A tryptophan, set on a β-strand that a binder could pair with, was the most distinctive residue of this site on PilV, the type IV pilus modification protein of Pseudomonas aeruginosa. All structures and binding effects described here were computed, not measured.

Target sequence: MKIRVAPIFIGGASTSDVQRNAAAMLASDLMEIMRADPDAVLNLRAQLREDSVYYKAKGSDFPAAPARCAPLPADAKERLGCWAQQASKDLPGASALLNSQFYICRSPTPGTCDNTKGSAIEIQVAWRAMDGACFNASDSTL

Starting 72-residue minibinder: NKELYRATAYYLFKSKLPIILFETEKGKSMGIDYGDGFTELSEEELNYLKKLKKKFKKSKNEEVDKFFSLIK

The binder's first strand paired with the target's backbone from Ile121 to Ala129, laying binder Tyr5 and Ala7 against that tryptophan, Trp127. Each mutant was made from the reference, the best design so far, and compared with it. Below, residues are the binder's unless assigned to the target, PilV.

## Mutant 1

Our model estimated that leucine in place of Glu3, with phenylalanine in place of both Tyr10 and Leu12, left binding about the same. Along the first strand, Phe10 kept the tyrosine's contacts, suggesting that the hydroxyl mattered little. Leu3 and Phe12 added packing against PilV's Asp131 and Ala120, respectively, without evident benefit. The starting design remained the reference.

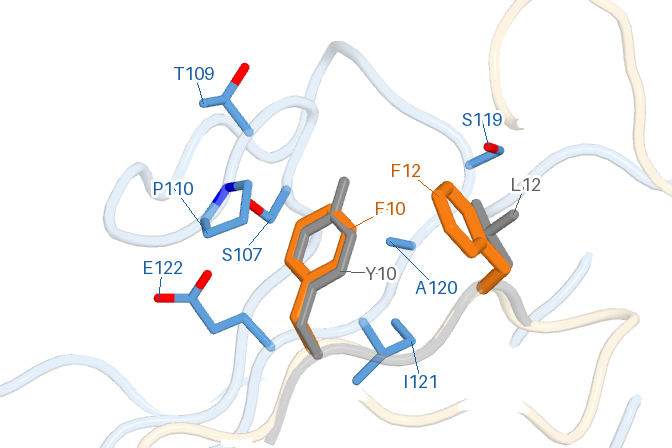
Phenylalanine in place of Tyr10 and Leu12, with old side chains gray, new ones orange, and target residues including Pro110, Ala120 and Glu122 blue. In every panel, a dashed line is a polar contact in that particular model; the text counts only contacts that most of the models share.

## Mutant 2

Judged against the reference, glutamine in place of Tyr10, asparagine in place of Phe22 and serine in place of Glu45 conferred greatly diminished predicted binding. The binder could not be placed reliably. Tyr10 had covered PilV's Thr109 and Pro110, and second-strand Phe22 had met PilV's Ile10 and Arg20, so exchanging both rings for smaller polar groups may have removed needed packing.

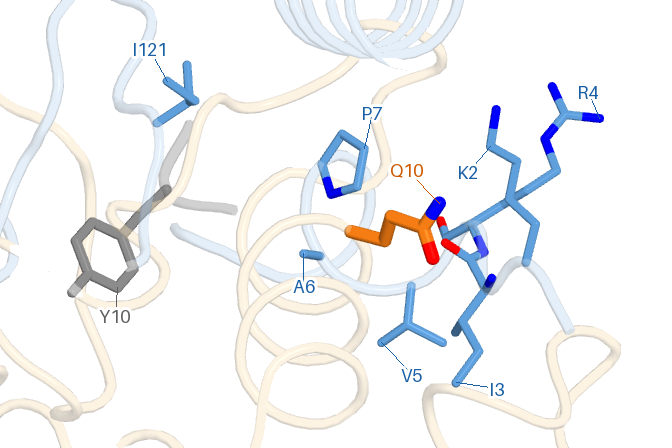
Glutamine in place of Tyr10, overlaid on the earlier pose, with PilV's Lys2 to Pro7 and Ile121.

## Mutant 3

In this model, leucine in place of Tyr11, glutamate in place of Leu12 and arginine in place of Ile20 appeared to leave the binder far worse at binding. No dependable complex emerged. Tyr11 had rested on PilV's Ala27, Met31 and Ile123, and Ile20 on PilV's Pro7 and Ala24. These nonpolar surfaces plausibly suited neither a smaller side chain nor added charge.

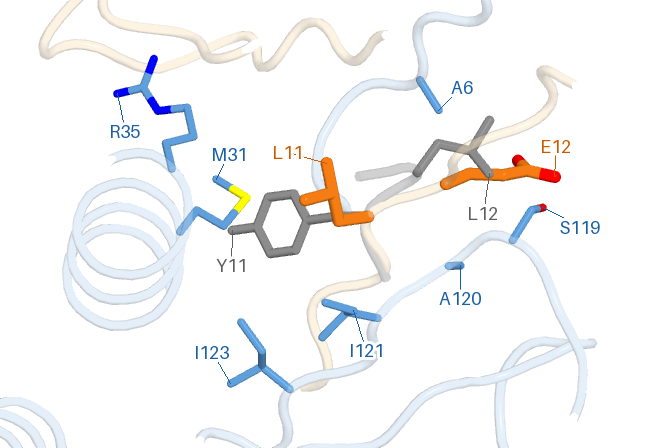
Leucine in place of Tyr11 and glutamate in place of Leu12, with PilV's Met31, Arg35 and Ile123.

## Mutant 4

Proline in place of Phe13 probably improved binding, by the model's estimate. In the loop after the first strand, phenylalanine had packed against PilV's Met31, Leu42, Leu48 and their neighbours, whereas proline only grazed PilV's Ser119 and Ala120. The binder shifted, bringing first-helix Glu44 and Tyr48 onto PilV's Ser119 and Ser107. Proline restricts the backbone, so the benefit may have come from repositioning. This mutant became the reference.

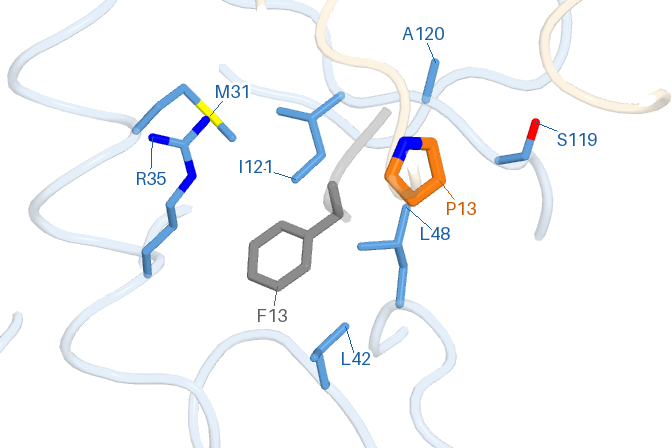
Proline in place of Phe13, with PilV's Met31, Leu42, Leu48 and Ser119.

## Mutant 5

Our model estimated that methionine in place of Tyr5, valine in place of Pro13 and tyrosine in place of Ile71 sharply diminished binding. Met5 still met PilV's Trp127, Val13 gained a backbone hydrogen bond to PilV's Ser119, and Tyr71 made no lasting contact. Losing the aromatic ring, or the recently gained packing of Glu44 and Tyr48, may have been responsible.

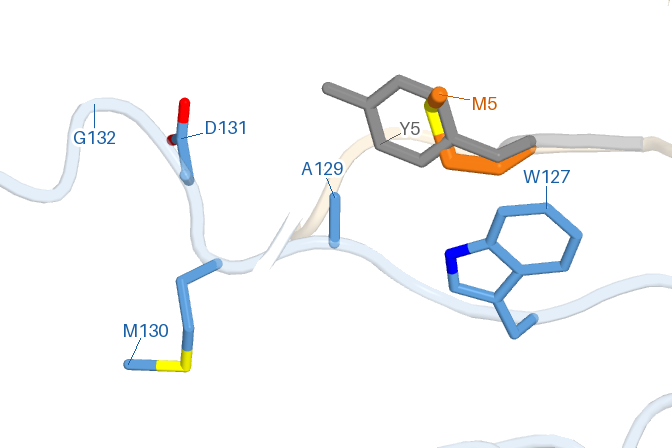
Methionine in place of Tyr5, with PilV's Trp127 and Ala129.

## Mutant 6

Against the reference, threonine in place of Pro18, phenylalanine in place of Met30 and aspartate in place of Glu44 conferred greatly improved predicted binding. Second-strand Thr18 reached PilV's Met31, which proline had not, while Phe30 made no stable contact and Asp44 only brushed PilV's Ser119. As the binder moved, Tyr11 gained a hydrogen bond to PilV's Arg35. Threonine suits strands better than proline and may have helped, although its effect was not isolated. All three substitutions were carried forward.

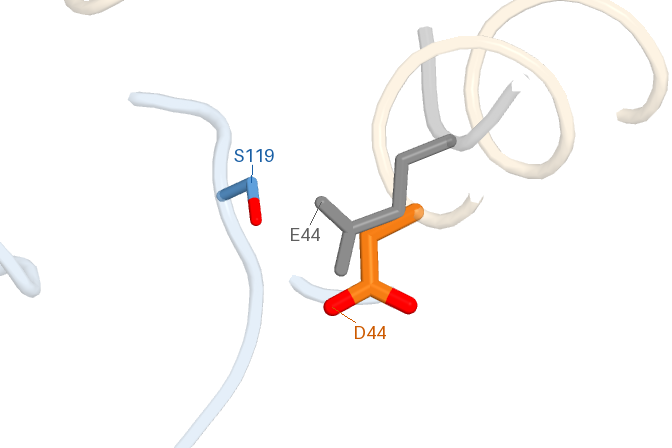
Aspartate in place of Glu44, with PilV's Ser119.

## Mutant 7

In this model, valine in place of Phe22, alanine in place of Gly31 and methionine in place of Lys51 appeared to leave the binder worse at binding. Val22 kept the ring's partners, and Ala31 scarcely reached the target. First-helix Met51 still lay against PilV's Thr109 and Pro110 but lacked lysine's hydrogen bond to the threonine. Thr8 and Tyr11 also lost hydrogen bonds, perhaps adding to the cost.

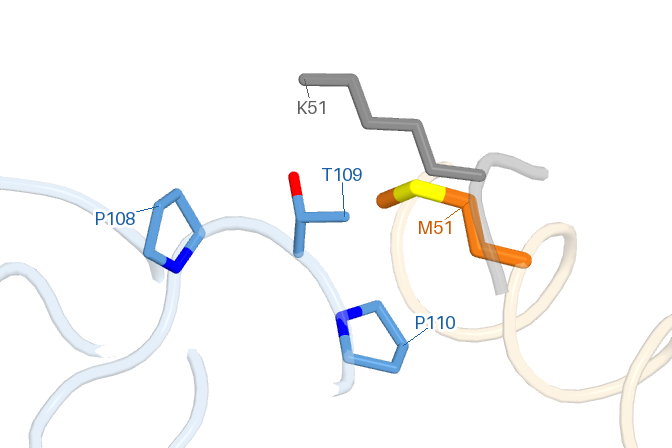
Methionine in place of Lys51, with PilV's Pro108, Thr109 and Pro110.

## Mutant 8

Asparagine in place of Lys16 probably made little difference to binding, the model suggested. At this second-strand position, lysine had only skimmed PilV's similarly charged Arg35, whereas the neutral amide hydrogen-bonded to it. Such a bond competes with water, which may explain the lack of gain. The reference stood.

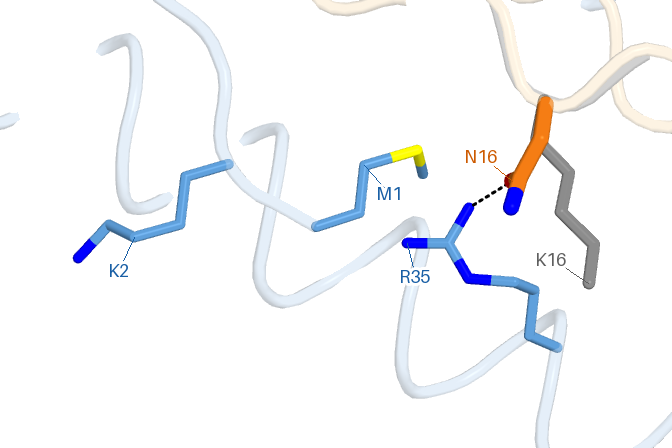
Asparagine in place of Lys16, with PilV's Met1, Lys2 and Arg35.

## Mutant 9

Our model estimated that glutamate in place of Phe22, with asparagine in place of both Gly31 and Asp36, greatly diminished binding. Glu22 formed a salt bridge with PilV's Arg20 but gave up the ring's packing on PilV's Ala24, which Asn31 hardly reached. Loop residue 36 lost its salt bridge to PilV's Lys2. The new ion pair apparently could not offset these losses.

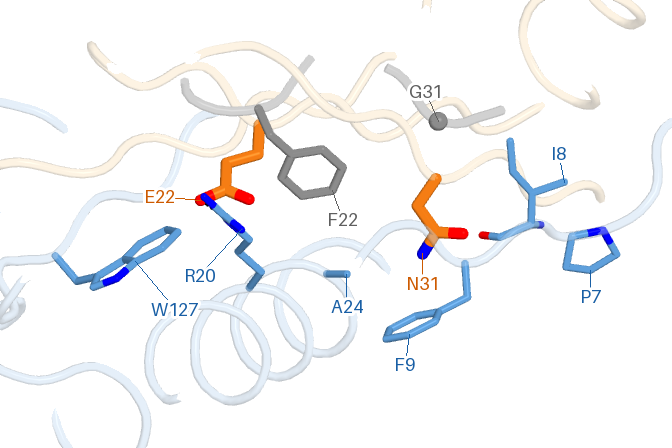
Glutamate in place of Phe22 and asparagine in place of Gly31, with PilV's Arg20, Ala24 and Trp127.

## Mutant 10

Compared with the reference, tryptophan in place of Arg6, with threonine in place of both Glu45 and Tyr48, conferred much weaker predicted binding. Positions 6 and 45 kept their contacts. Tyr48, however, had spanned PilV's Ser107 to Pro110 and Ala120 while hydrogen-bonding to PilV's Glu122. The short threonine barely reached this surface, making it the likeliest cause.

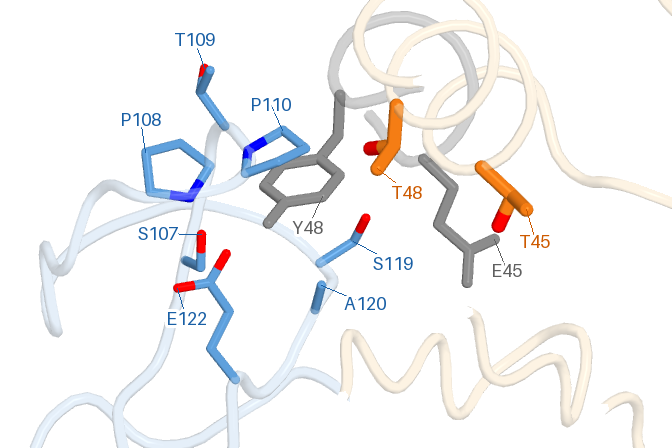
Threonine in place of Tyr48 and Glu45, with PilV's Ser107 to Pro110, Ser119 and Glu122.

## Mutant 11

In this model, lysine in place of Asp65 appeared to leave the binder worse at binding. Neither side chain at this second-helix position held on to the target, so direct contacts did not explain the result. The binder did shift, and Thr24 came away from PilV's Arg20 and Trp127.

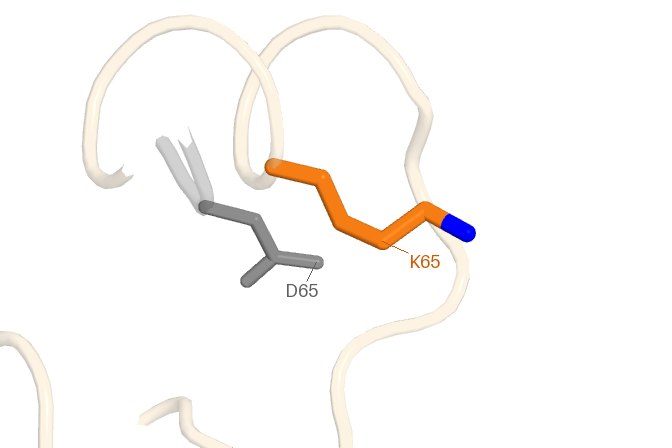
Lysine in place of Asp65, with no target residue near enough to draw.

## Mutant 12

Arginine in place of Lys2, valine in place of Tyr48 and glutamine in place of Glu63 were predicted to impair binding severely. Arg2 kept its packing but lost a backbone hydrogen bond to PilV's Arg128, and position 63 stayed clear of the target. Val48 only grazed PilV's Pro108 and Pro110, again suggesting that this patch needed tyrosine's reach or hydroxyl.

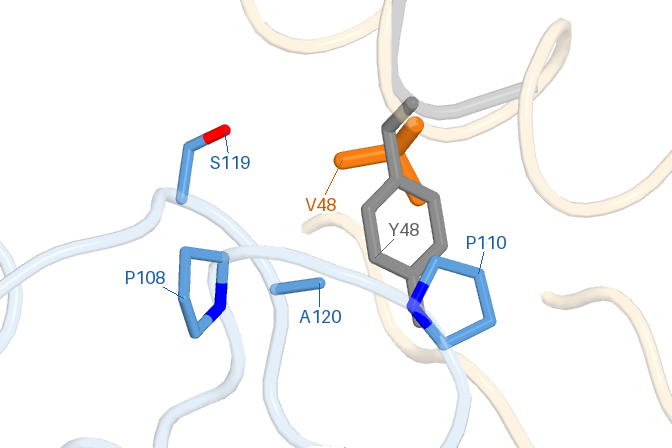
Valine in place of Tyr48, with the old binder overlaid on the new pose, beside PilV's Pro108 and Pro110.

## Mutant 13

Our model estimated that glutamate in place of Lys2, with lysine in place of both Glu3 and Asp33, diminished binding. Lys3 gained a salt bridge with PilV's Asp131, but position 2 lost its backbone bond to PilV's Arg128, and third-strand position 33 left PilV's Val5. Tyr11 also lost its hydrogen bond to PilV's Arg35. These losses seemingly outweighed the better charge match.

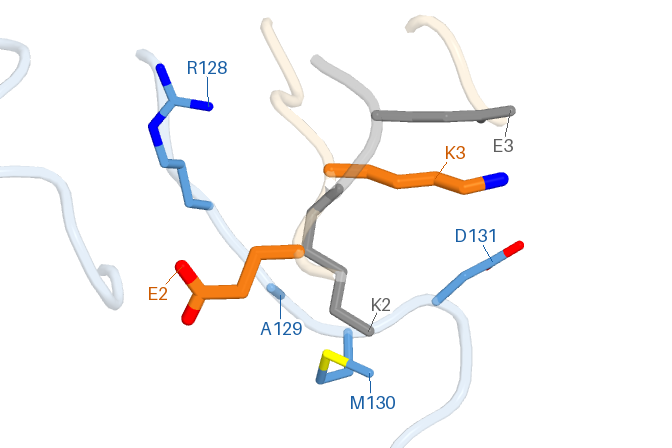
Glutamate in place of Lys2 and lysine in place of Glu3, with PilV's Arg128 to Asp131.

## Mutant 14

Judged against the reference, phenylalanine in place of Glu45 conferred far weaker predicted binding. The first-helix glutamate had merely brushed PilV's Ser119, whereas the ring packed against PilV's Ala120. Accommodating that bulk may have displaced the binder, since Lys2 and Tyr11 lost their hydrogen bonds to PilV's Arg128 and Arg35.

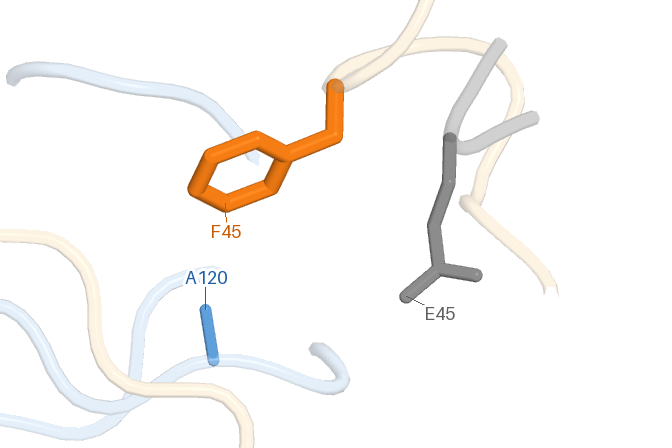
Phenylalanine in place of Glu45, with the old binder overlaid on the new pose, beside PilV's Ala120.

## Mutant 15

In this model, methionine in place of Leu4 appeared to leave the binder no better or worse at binding. From the first strand, both side chains packed against PilV's Leu97 and Gln101, and methionine also reached PilV's Ala126. The patch seemed to accept either medium-sized nonpolar residue, and leucine stayed.

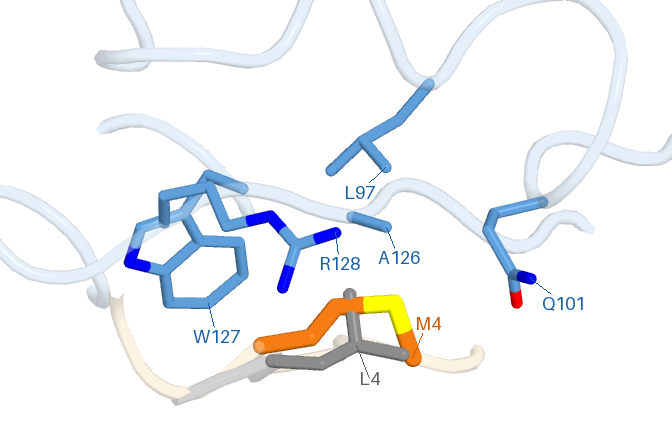
Methionine in place of Leu4, with PilV's Leu97, Gln101 and Ala126.

## Mutant 16

Leucine in place of Lys51 probably impaired binding, and by a large computed margin. Like methionine earlier, leucine preserved packing on PilV's Thr109 and Pro110 but could not hydrogen-bond to the threonine. Thr8 and Tyr11 again lost their bonds to PilV's Gln124 and Arg35. This single substitution suggested that lysine's charged tip supplied something that nonpolar packing could not.

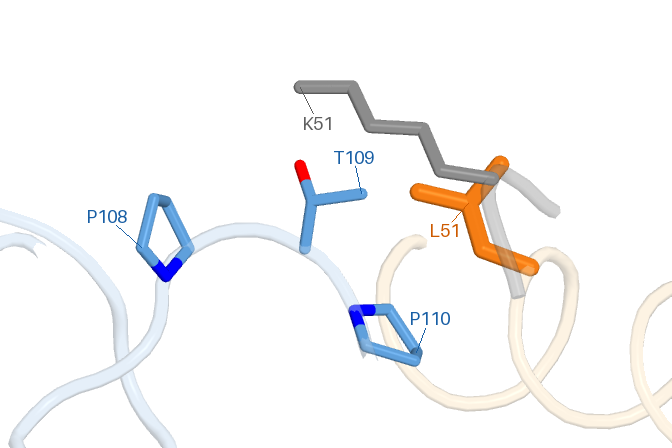
Leucine in place of Lys51, with PilV's Pro108, Thr109 and Pro110.

## Mutant 17

Our model estimated that glutamate in place of Pro13, glycine in place of Leu17 and lysine in place of Asp65 boosted binding. Proline had packed against PilV's Leu48 and Ile121. Glu13, which has the backbone NH that proline lacks, paired with PilV's Ser119 and lay against PilV's Leu42 and Leu48. The binder shifted, and Tyr5 gained hydrogen bonds to the target's backbone at Met130 and Gly132.

Positions 17 and 65 made no lasting contact before or after. Lys65 had been unfavorable alone, so its companions may have outweighed or altered its effect. All three entered the reference.

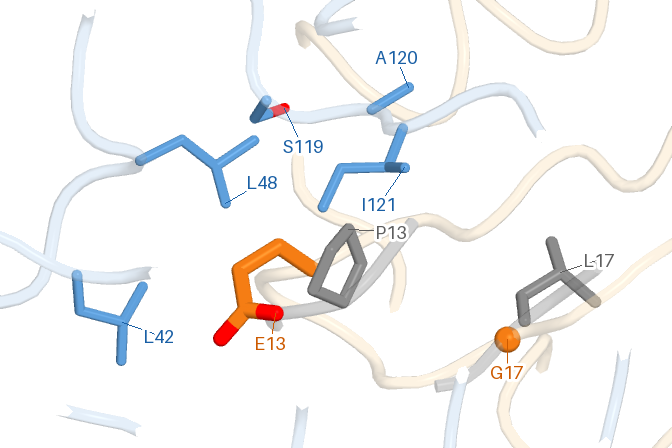
Glutamate in place of Pro13 and glycine in place of Leu17, with PilV's Leu42, Leu48 and Ser119.

## Mutant 18

Against the new reference, glutamate in place of Lys2 conferred essentially no change in predicted binding. Glu2 remained on PilV's Ala129 but left PilV's Arg128. Thr18 lost contact with PilV's Met31, and Lys51 with PilV's Thr109, cautioning against crediting earlier outcomes to either contact alone. The substitution was not kept.

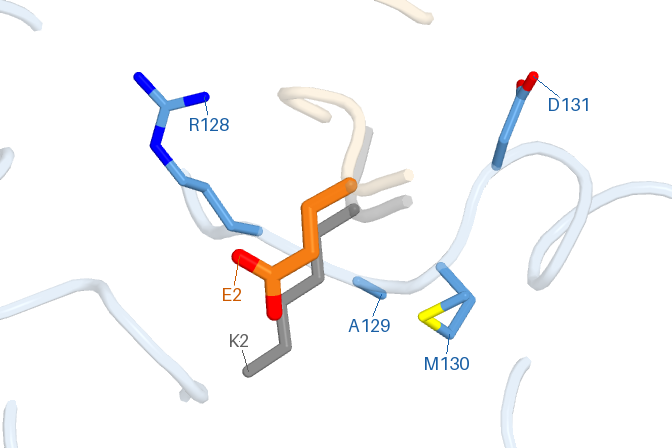
Glutamate in place of Lys2, with PilV's Arg128 to Asp131.

## Mutant 19

In this model, alanine in place of Glu3, glutamine in place of Phe22 and isoleucine in place of Tyr48 appeared to leave the binder far worse at binding. No trustworthy arrangement was found, so the new contacts were unknown. Removing the rings that had met PilV's Arg20 and its Ser107 to Pro110 stretch plausibly outweighed any relief of repulsion between Glu3 and PilV's Asp131.

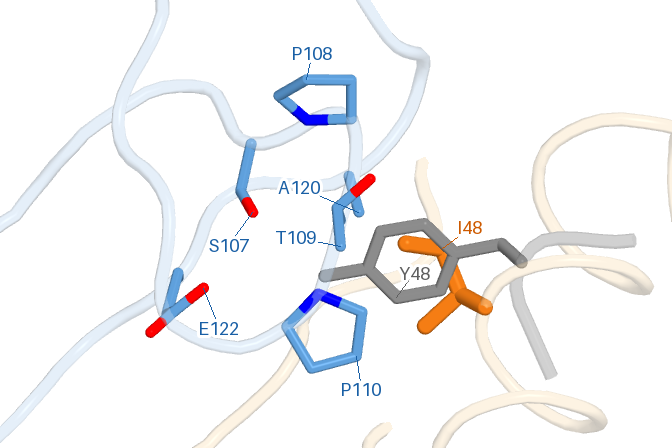
Isoleucine in place of Tyr48, with PilV's Ser107 to Pro110, Ala120 and Glu122.

## The resulting design

Mutant 17 was the best overall, with a confidently modelled interface and far better predicted binding than the start. It differed from the starting design in carrying Glu13, Gly17, Thr18, Phe30, Asp44 and Lys65.

Final sequence: NKELYRATAYYLEKSKGTIILFETEKGKSFGIDYGDGFTELSEDELNYLKKLKKKFKKSKNEEVKKFFSLIK

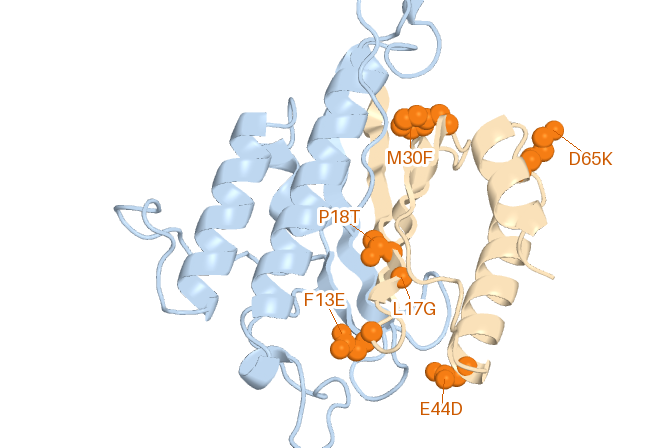
The final complex, with PilV pale blue, the binder pale orange and side chains that differ from the start as orange spheres.

The predictions favored a binder strand paired with the target's Ile121 to Ala129. Along it, they suited leucine or methionine at position 4, Tyr5 against PilV's Trp127, and Tyr11 against PilV's Met31 and Arg35. Position 13 did not need a large aromatic residue: proline bettered phenylalanine, and glutamate served in the best design. That design also set Thr18 on PilV's Met31 and Phe30 on PilV's Trp127, Cys134 and Phe135, although neither was tested alone.

On the first helix, the predictions favored Tyr48 and Lys51, long side chains with polar tips, against the target's loop around Thr109. They disfavored a nonpolar replacement for Lys51 and a bulky ring at position 45. Every mutant that replaced Tyr48 or Phe22 with something smaller also fared worse, though always alongside other substitutions, so both rings seemed worth keeping. Finally, the predictions argued against adding a salt bridge or packing contact at the expense of hydrogen bonds elsewhere, particularly the one between Tyr11 and PilV's Arg35.